Researcher: The target is the ferric uptake regulation protein from Prevotellaceae.

Target sequence: MKNDKKVAARAALTKYIEENNCRKTTERFALLDAMYDIDGLFTIEELAERMAVQNFHVSRATLYNSLNLFVKLCLVVKHRFQTETKYEACCDTSNHCYQTCTICGKVTEIDLPEIGKVLDSVRLKRFRREYYSLYFYGVCQTCQARSKRKKNLKGTKKSNIDKNE

Starting minibinder: GLSPAERAELLFRQGVEFANELFASMERQAAREQMSAAQIEALMERELPQMLGNGLEIAEGNRRVARRMQRFFRREGERTRQRALRAAQ

Folding the sequences together gives this model.
Amino acid sequence: MKNDKKVAARAALTKYIEENNCRKTTERFALLDAMYDIDGLFTIEELAERMAVQNFHVSRATLYNSLNLFVKLCLVVKHRFQTETKYEACCDTSNHCYQTCTICGKVTEIDLPEIGKVLDSVRLKRFRREYYSLYFYGVCQTCQARSKRKKNLKGTKKSNIDKNE
Amino acid sequence: GLSPAERAELLFRQGVEFANELFASMERQAAREQMSAAQIEALMERELPQMLGNGLEIAEGNRRVARRMQRFFRREGERTRQRALRAAQ
């Protein structure tokens, strides 16, 4: 349940702040709550907009610093897709699989539960896994079709010209 | 286990990455919103002090690393400001 994850995340942040004598700021906790309220991937621009709608105006420096801390604490996952960086709350799922089109840049999340089962059985070398992400890079059907249509038009024009007589 | 020198270099690289991502984001914002020179100056005046204030936390309390980061932030901030102002022409 998302609320249980949010409560656990706030507790983890509080513990880190206390153990490291860090600044405790209302902004940092408000950012964490907002990130856990977003379903799926978000960009920094989307997060900034959400905070502004809540009348919580945060500098970009604070936003990036908080995100980097949350990534360090495994509270948020950072995805460096081909042309765009996106984030998501680190929910308790190990099946975050993404496909990115190298032509148009579109990112789509896909579900591969069979891979998840295999990865749960894998023995890592002196390592406790917290999460994983899988990234596929290729060409989407739309971009493939556009390329094939362009090739077919050239072939059709040549064939028609050759057969005109 | 990293040595103290190796950890200091790791922390500095993390600060560099933070700054590069932030400045690139600010340049994209300036271009997307077609910011005027005055708006670019206001953006830099608002953001750079916040970055400098975060230096010690990013450096995990290592004051030498924090000072090195802050020097980098000031230098790259000025370069970013100049690029954004030129692009606004």
């Amino acid at each position: 349940m998302k609320n249980d994850k949010k409560v656990a995340a706030r507790a983890a942040l509080t513990k880190y702040i206390e153990e490291n004598n860090c600044r405790k700021t209302t902004e940092r906790f408000a950012l964490l709550d907002a990130m856990y309220d977003i379903d799926g991937l978000f960009t920094i621009e989307e997060l900034a907009e959400r905070m502004a709608v809540q009348n919580f105006h945060v500098s970009r420096a604070t936003l990036y610093n908080s995100l980097n801390l949350f990534v360090k604490l495994c509270l948020v996952v950072k995805h460096r897709f081909q042309t765009e960086t996106k984030y998501e709350a680190c929910c308790d799922t190990s099946n975050h699989c993404y496909q990115t089109c190298t032509i148009c840049g579109k990112v789509t999340e896909i579900d591969l539960p069979e891979i998840g089962k295999v990865l749960d059985s894998v023995r890592l070398k002196r390592f406790r896994r917290e999460y994983y992400s899988l990234y596929f890079y290729g060409v989407c059907q739309t971009c493939q079709a556009r390329s094939k249509r362009k090739k077919n038009l050239k072939g059709t024009k040549k064939s028609n010209i050759d057969k005109n007589e | 286990g990293l040595s103290p020198a190796e950890r200091a270099e790791l922390l500095f690289r993390q600060g560099v990455e933070f700054a590069n991502e932030l400045f690139a984001s600010m340049e994209r914002q300036a271009a997307r919103e077609q910011m005027s020179a005055a708006q670019i100056e206001a953006l830099m005046e608002r953001e750079l002090p916040q970055m400098l204030g975060n230096g010690l936390e990013i450096a995990e309390g290592n004051r030498r690393v924090a000072r090195r980061m802050q020097r980098f932030f000031r230098r790259e901030g000025e370069r970013t400001r100049q690029r954004a102002l030129r692009a606004a022409q």

Modeller: All structures and shifts in binding here are computed predictions, not measurements.

Researcher: In the binder's first helix, E21 rests on target Y64 and pairs with target K78, while R32 sits near the like-charged target R60. What does E21F+R32N do?

Modeller: It is expected to reduce affinity. The binder cannot be placed reliably, but losing the salt bridge may cost more than easing the repulsion returns.

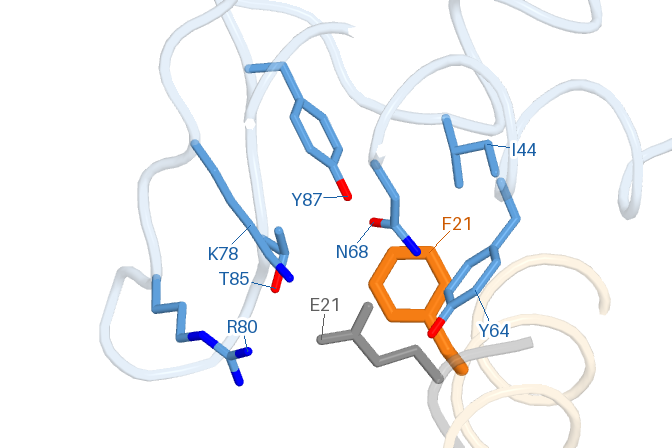
E21F near target Y64, K78 and R80, with the old side chain gray, the new one orange and target residues blue. The close-ups each come from a single predicted structure, whose polar contacts are dashed; some don't hold up in repeat predictions, and the text doesn't count them.

Researcher: And R28K+E47K+N54E? Binder R28 grazes target E45 and Y64. In the second helix, E47 lies against target S59 and R60 and hydrogen-bonds to the backbone of R60 and A61, while N54 touches target N65.

Modeller: This variant comes out far behind in the prediction, with no dependable pose. I suspect E47K, since lysine cannot accept backbone hydrogen bonds and brings positive charge toward target R60, but the changes are not separated.

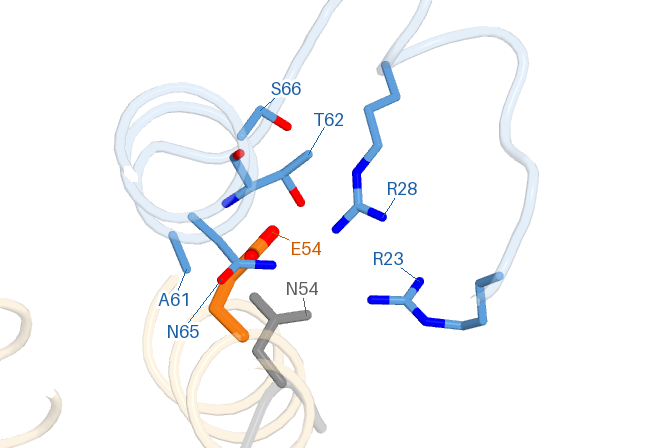
N54E overlaid on the parent pose, near target R28, T62 and N65.

Researcher: F18L+Q29D+E47D shortens that glutamate. In the first helix, F18 contacts target Y64 and N65, and Q29 hydrogen-bonds to target R60.

Modeller: Predicted affinity is about the same. L18 touches target Y64 and N68, and D29 forms a salt bridge with target R60. D47 keeps the backbone hydrogen bonds and adds one to target S59, suggesting that a shorter acid can serve there. The parent sequence stays.

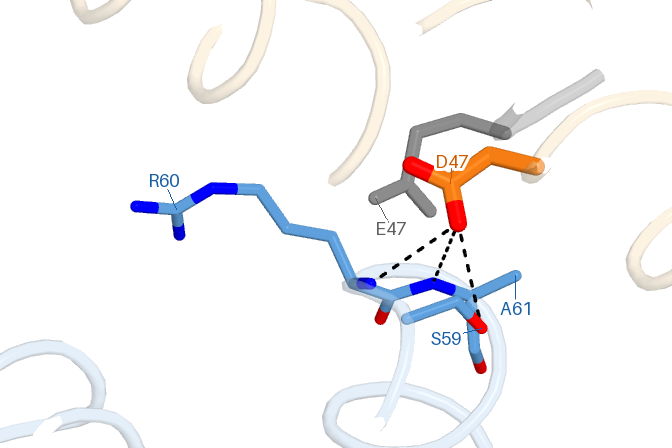
E47D beside target S59, R60 and A61.

Researcher: What about Q29E+E47R, replacing two hydrogen-bond partners of target R60?

Modeller: A large drop in affinity is expected. The new contacts are uncertain, but arginine, like lysine, would give up the backbone bonds and could repel target R60.

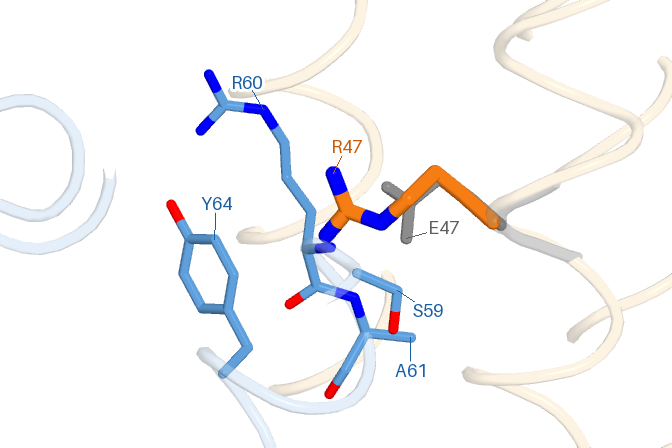
E47R superimposed on the parent pose, with target S59, R60 and A61.

Researcher: E17 in the first helix pairs with target R80, and F18 meets target Y64 and N65. E57 in the second pairs with target R28 and hydrogen-bonds to target N65. How does E17D+F18I+E57I fare?

Modeller: It falls behind in the prediction, and its placement is unresolved. Isoleucine can make neither polar interaction of E57, which is one plausible cause.

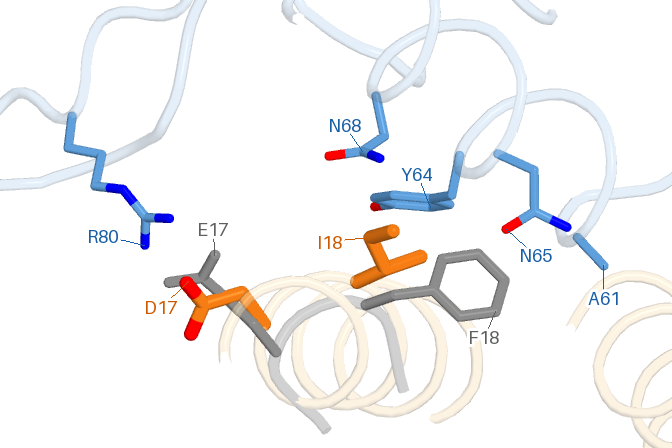
F18I and E17D near target Y64, N65 and R80.

Researcher: And E21D+L22D? E21 meets target Y64 and K78, and its neighbour L22 nestles against R60, A61 and Y64 on a target helix.

Modeller: That is expected to reduce affinity sharply. No trustworthy structure emerges, though putting a charge where leucine was packed is probably costly.

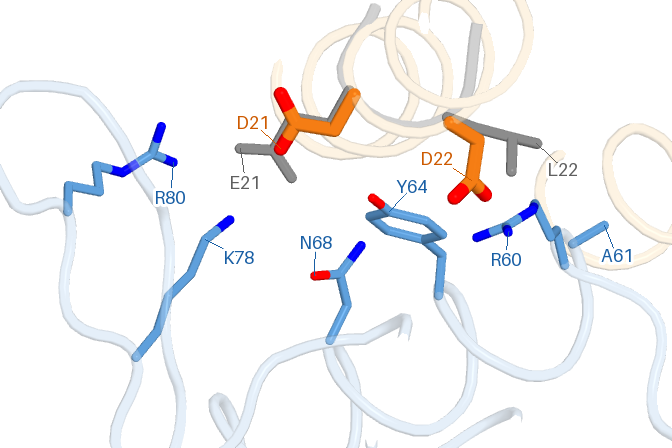
L22D and E21D laid over the parent pose, with target R60, A61, Y64 and K78.

Researcher: Q29D+I58A alters the glutamine bonded to target R60 and a second-helix residue that brushes target N65. What happens?

Modeller: It comes out behind, without a reliable predicted pose. D29 appeared earlier in a neutral variant, so perhaps I58 supports the binder's fold, but the contacts don't settle it.

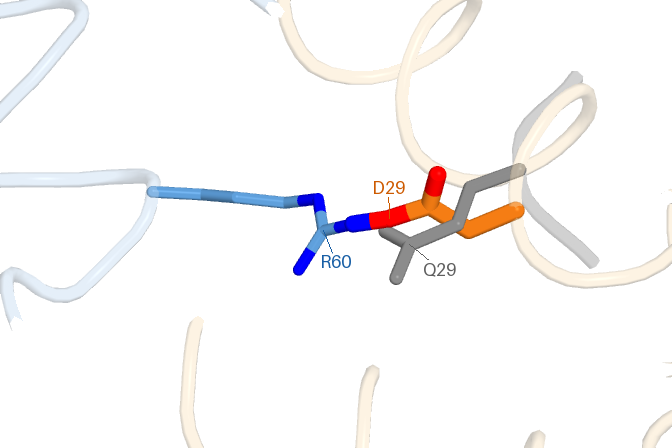
Q29D beside target R60.

Researcher: What of L22I+E47Q? Both old residues contact target R60 and A61, with E47 bonding to their backbone.

Modeller: Modelled affinity falls steeply, and the geometry is unclear. Glutamine has glutamate's size without its charge, so the charge may matter, although isoleucine's branching could also fit poorly.

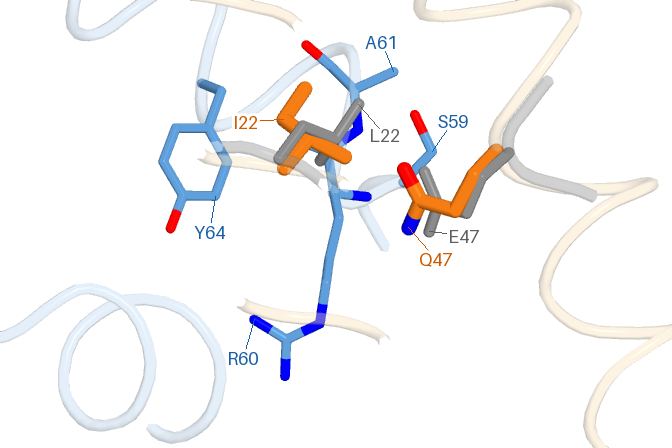
L22I and E47Q on the parent pose, near target S59, R60, A61 and Y64.

Researcher: In the first helix, S25 hydrogen-bonds to target R60 and Y64, and M26 skims R60. What about S25W+M26L+E57N, which also replaces the partner of target R28 and N65?

Modeller: The prediction puts it far behind and offers no firm arrangement. Tryptophan may be too bulky for the serine's space, and asparagine cannot keep the salt bridge.

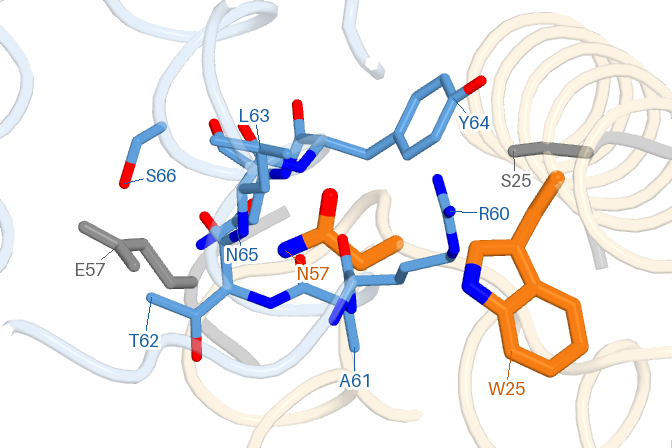
S25W and E57N overlaid on the parent pose, with target R60, Y64 and N65.

Researcher: And F18A+Q50V? F18 lies on target Y64 and N65, and Q50, in the second helix, on target S59.

Modeller: This is expected to enhance affinity, and it becomes the parent sequence. A18 only grazes target Y64 and N68, while V50 settles against target A61. A compact nonpolar group plausibly suits that alanine's methyl, though neither change is tested alone.

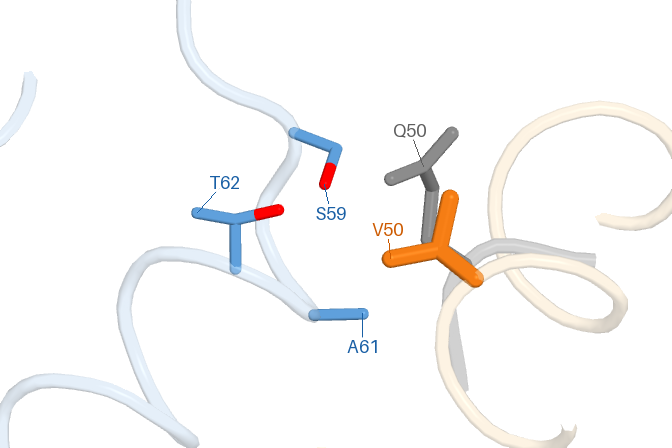
Q50V near target S59, A61 and T62.

Researcher: E21 now touches target Y64 and pairs with both target K78 and R80, while M26 still skims target R60. What does E21D+M26N give?

Modeller: Much weaker predicted binding, with no settled pose. The shorter acid may reach its partners less well, and both new residues favor helices less, but the cause is uncertain.

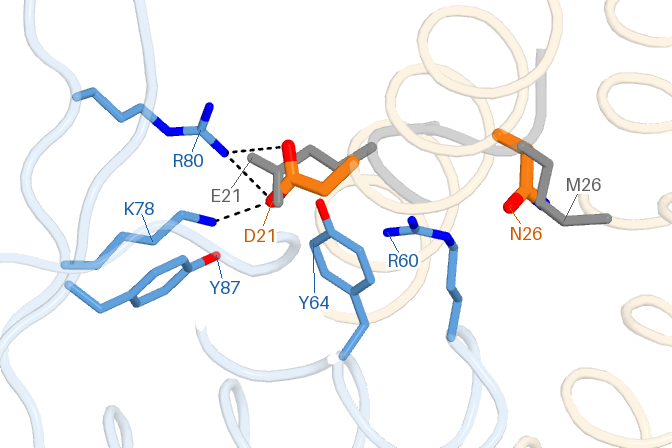
E21D and M26N with target R60, Y64, K78 and R80.

Researcher: How about Q29E+V50E, where Q29 bonds to target R60 and V50 touches target A61?

Modeller: It is expected to reduce affinity greatly. Contacts can't be assigned, but E50 would trade a nonpolar contact for a charge close to the binder's own E47, which may be unfavorable.

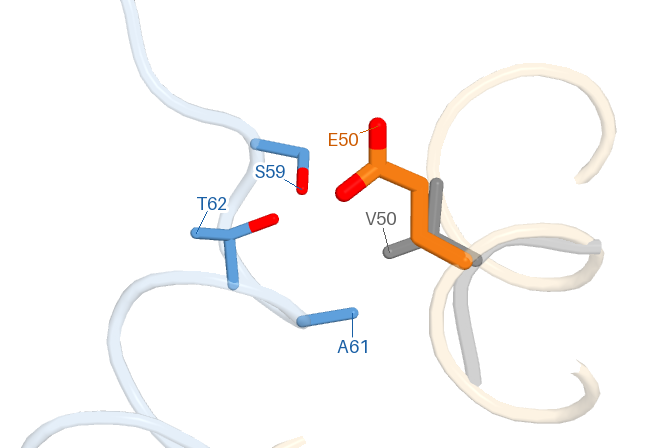
V50E placed on the parent pose, beside target S59, A61 and T62.

Researcher: Consider L22V+S25E+A31Q, all in the first helix. L22 contacts target R60, A61 and Y64, S25 bonds to R60 and touches Y64, and A31 has no steady partner.

Modeller: It lands far behind in the prediction. E25 gains a salt bridge to target R60, but V22 loses touch with that arginine, and Q31 stays unengaged. The pose shifts, breaking the hydrogen bonds from Q29 and E47 to target R60 and a salt bridge between binder R28 and target E45. The longer side chain at 25 may force that shift.

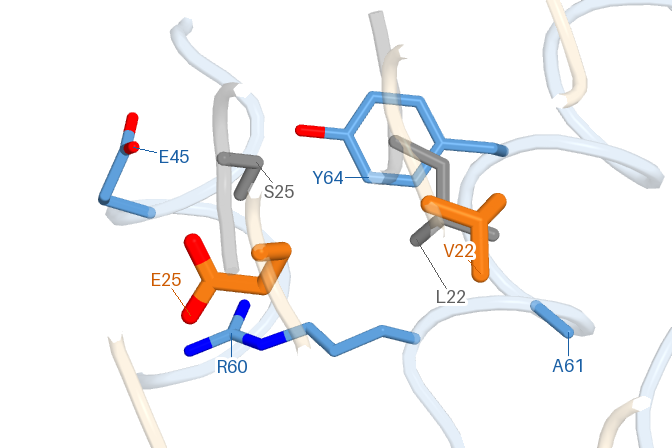
L22V and S25E near target E45, R60, A61 and Y64.

Researcher: What about A18Y+E21D+L22V? A18 brushes target Y64 and N68, E21 meets target Y64, K78 and R80, and L22 sits against target R60, A61 and Y64.

Modeller: This one comes out ahead in the prediction and becomes the parent sequence. Y18 lies across target A61, Y64 and N65 and hydrogen-bonds to the A61 backbone. D21 keeps target Y64 and K78, V22 keeps leucine's partners, and binder N54 gains a hydrogen bond to target N65. Tyrosine may drive the gain, though it isn't isolated. D21 and V22, both seen in losing variants, are evidently tolerated in this combination.

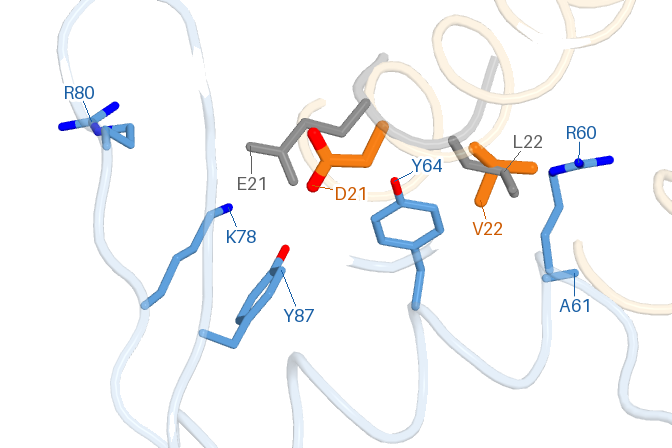
L22V and E21D with target R60, A61, Y64 and K78.

Researcher: M26 now rests on target R60, V50 on target A61, and E60, in a binder loop, pairs with target K72. How does M26W+V50N+E60Q do?

Modeller: Expected affinity drops heavily, and no clear pose results. Crowding at 26, polarity at 50 and the lost salt bridge could each contribute.

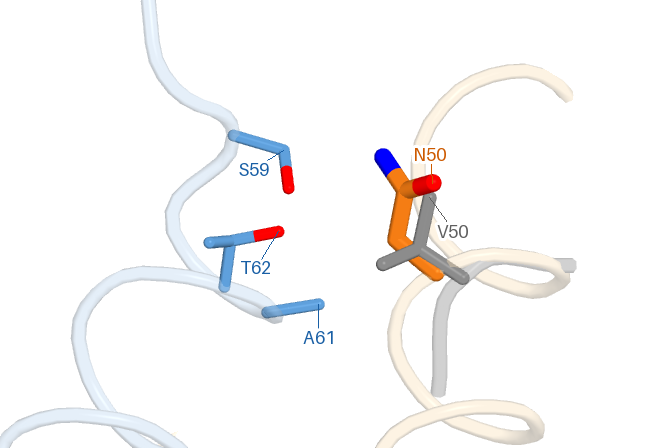
V50N superimposed on the parent pose, near target S59, A61 and T62.

Researcher: And Q14K+M26N? Q14, in the first helix, has no lasting target contact, whereas M26 touches target R60.

Modeller: The prediction is roughly level, so the parent sequence is kept. K14 finds no partner, N26 only grazes target R60, and binder Q29 loses its hydrogen bond there. Those contacts appear dispensable here.

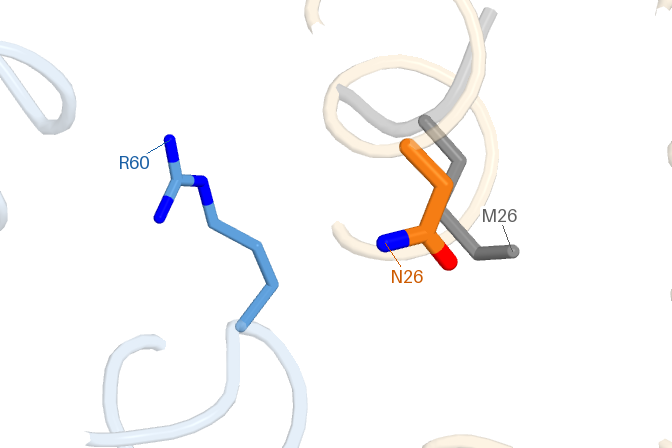
M26N beside target R60.

Researcher: Y18F+E57D removes the hydroxyl bonded to the target A61 backbone and shortens the acid engaging target R28 and N65. What follows?

Modeller: It is expected to reduce affinity. F18 keeps the ring contacts without the hydrogen bond, D57 scarcely reaches its partners, and binder E47 loses its backbone bonds and its contact with target S59. The hydroxyl, the glutamate's reach or both probably help seat the binder.

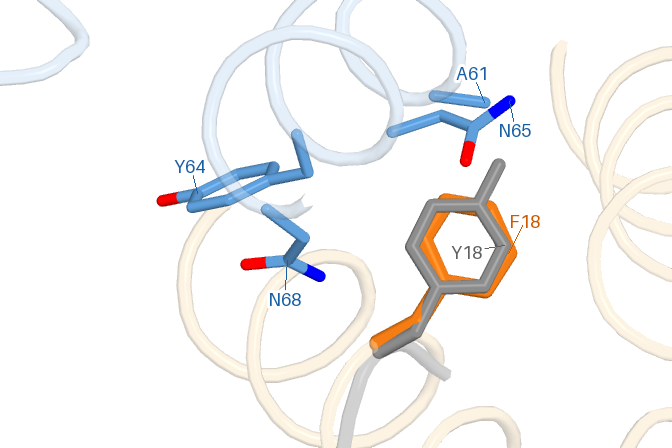
Y18F with target A61, Y64, N65 and N68.

Researcher: What about S25T+L43I? S25 bonds to target R60 and touches target Y64, while L43, in the second helix, lightly meets R60.

Modeller: It trails by a wide margin in the prediction, with its placement in doubt. Threonine's extra methyl may crowd the site, and both new residues branch near the backbone, which can strain helices.

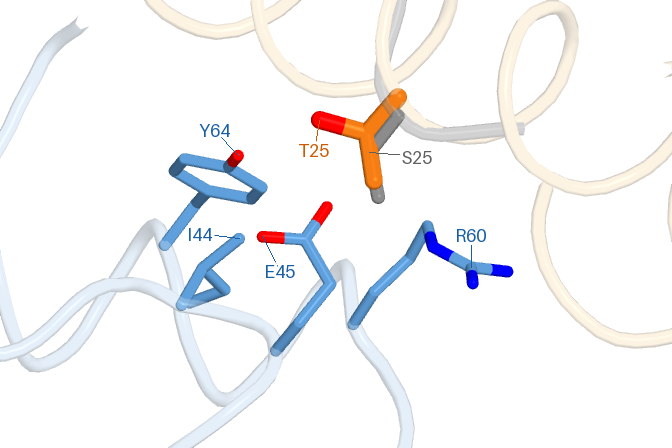
S25T overlaid on the parent pose, near target I44, E45, R60 and Y64.

Researcher: Which design is best overall?

Modeller: The one carrying F18Y+E21D+L22V+Q50V, which comes out far ahead of the start in the prediction and has a confidently modelled interface.

Final sequence: GLSPAERAELLFRQGVEYANDVFASMERQAAREQMSAAQIEALMERELPVMLGNGLEIAEGNRRVARRMQRFFRREGERTRQRALRAAQ

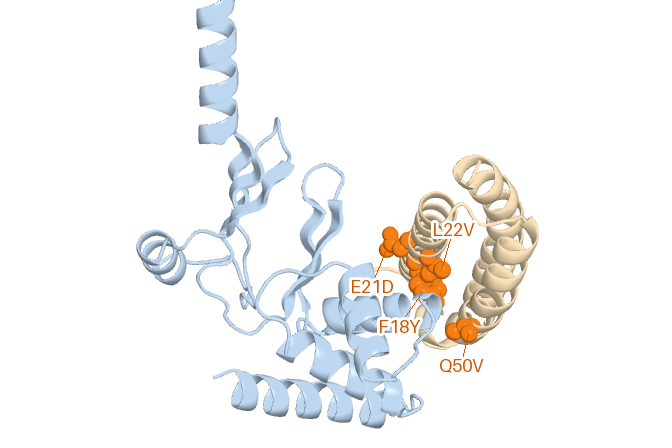
The final complex, with the target pale blue, the binder pale orange and side chains that differ from the start as orange spheres.

Researcher: So what does this target want from a binder?

Modeller: The predictions favor close coverage of the target helix bearing R60, A61, Y64 and N65. On the binder's first helix, that means tyrosine at 18 for packing and a backbone hydrogen bond, valine or leucine at 22, and a small serine at 25. On the second, they favor an acid at 47 to engage the backbone of target R60 and A61, nonpolar V50 and M51 against A61, and N54 bonding to target N65.

Around this core, binder acids meet positive target residues: position 21 with K78, the long E57 with R28, and E60 with K72. Binder R28 adds a pairing with target E45.

The predictions disfavor a neutral or positive residue at 47, a charge at 22, anything larger than serine at 25, polar replacements for V50, and shortening or neutralizing E57. Because every variant combines changes, these preferences for single positions remain inferences.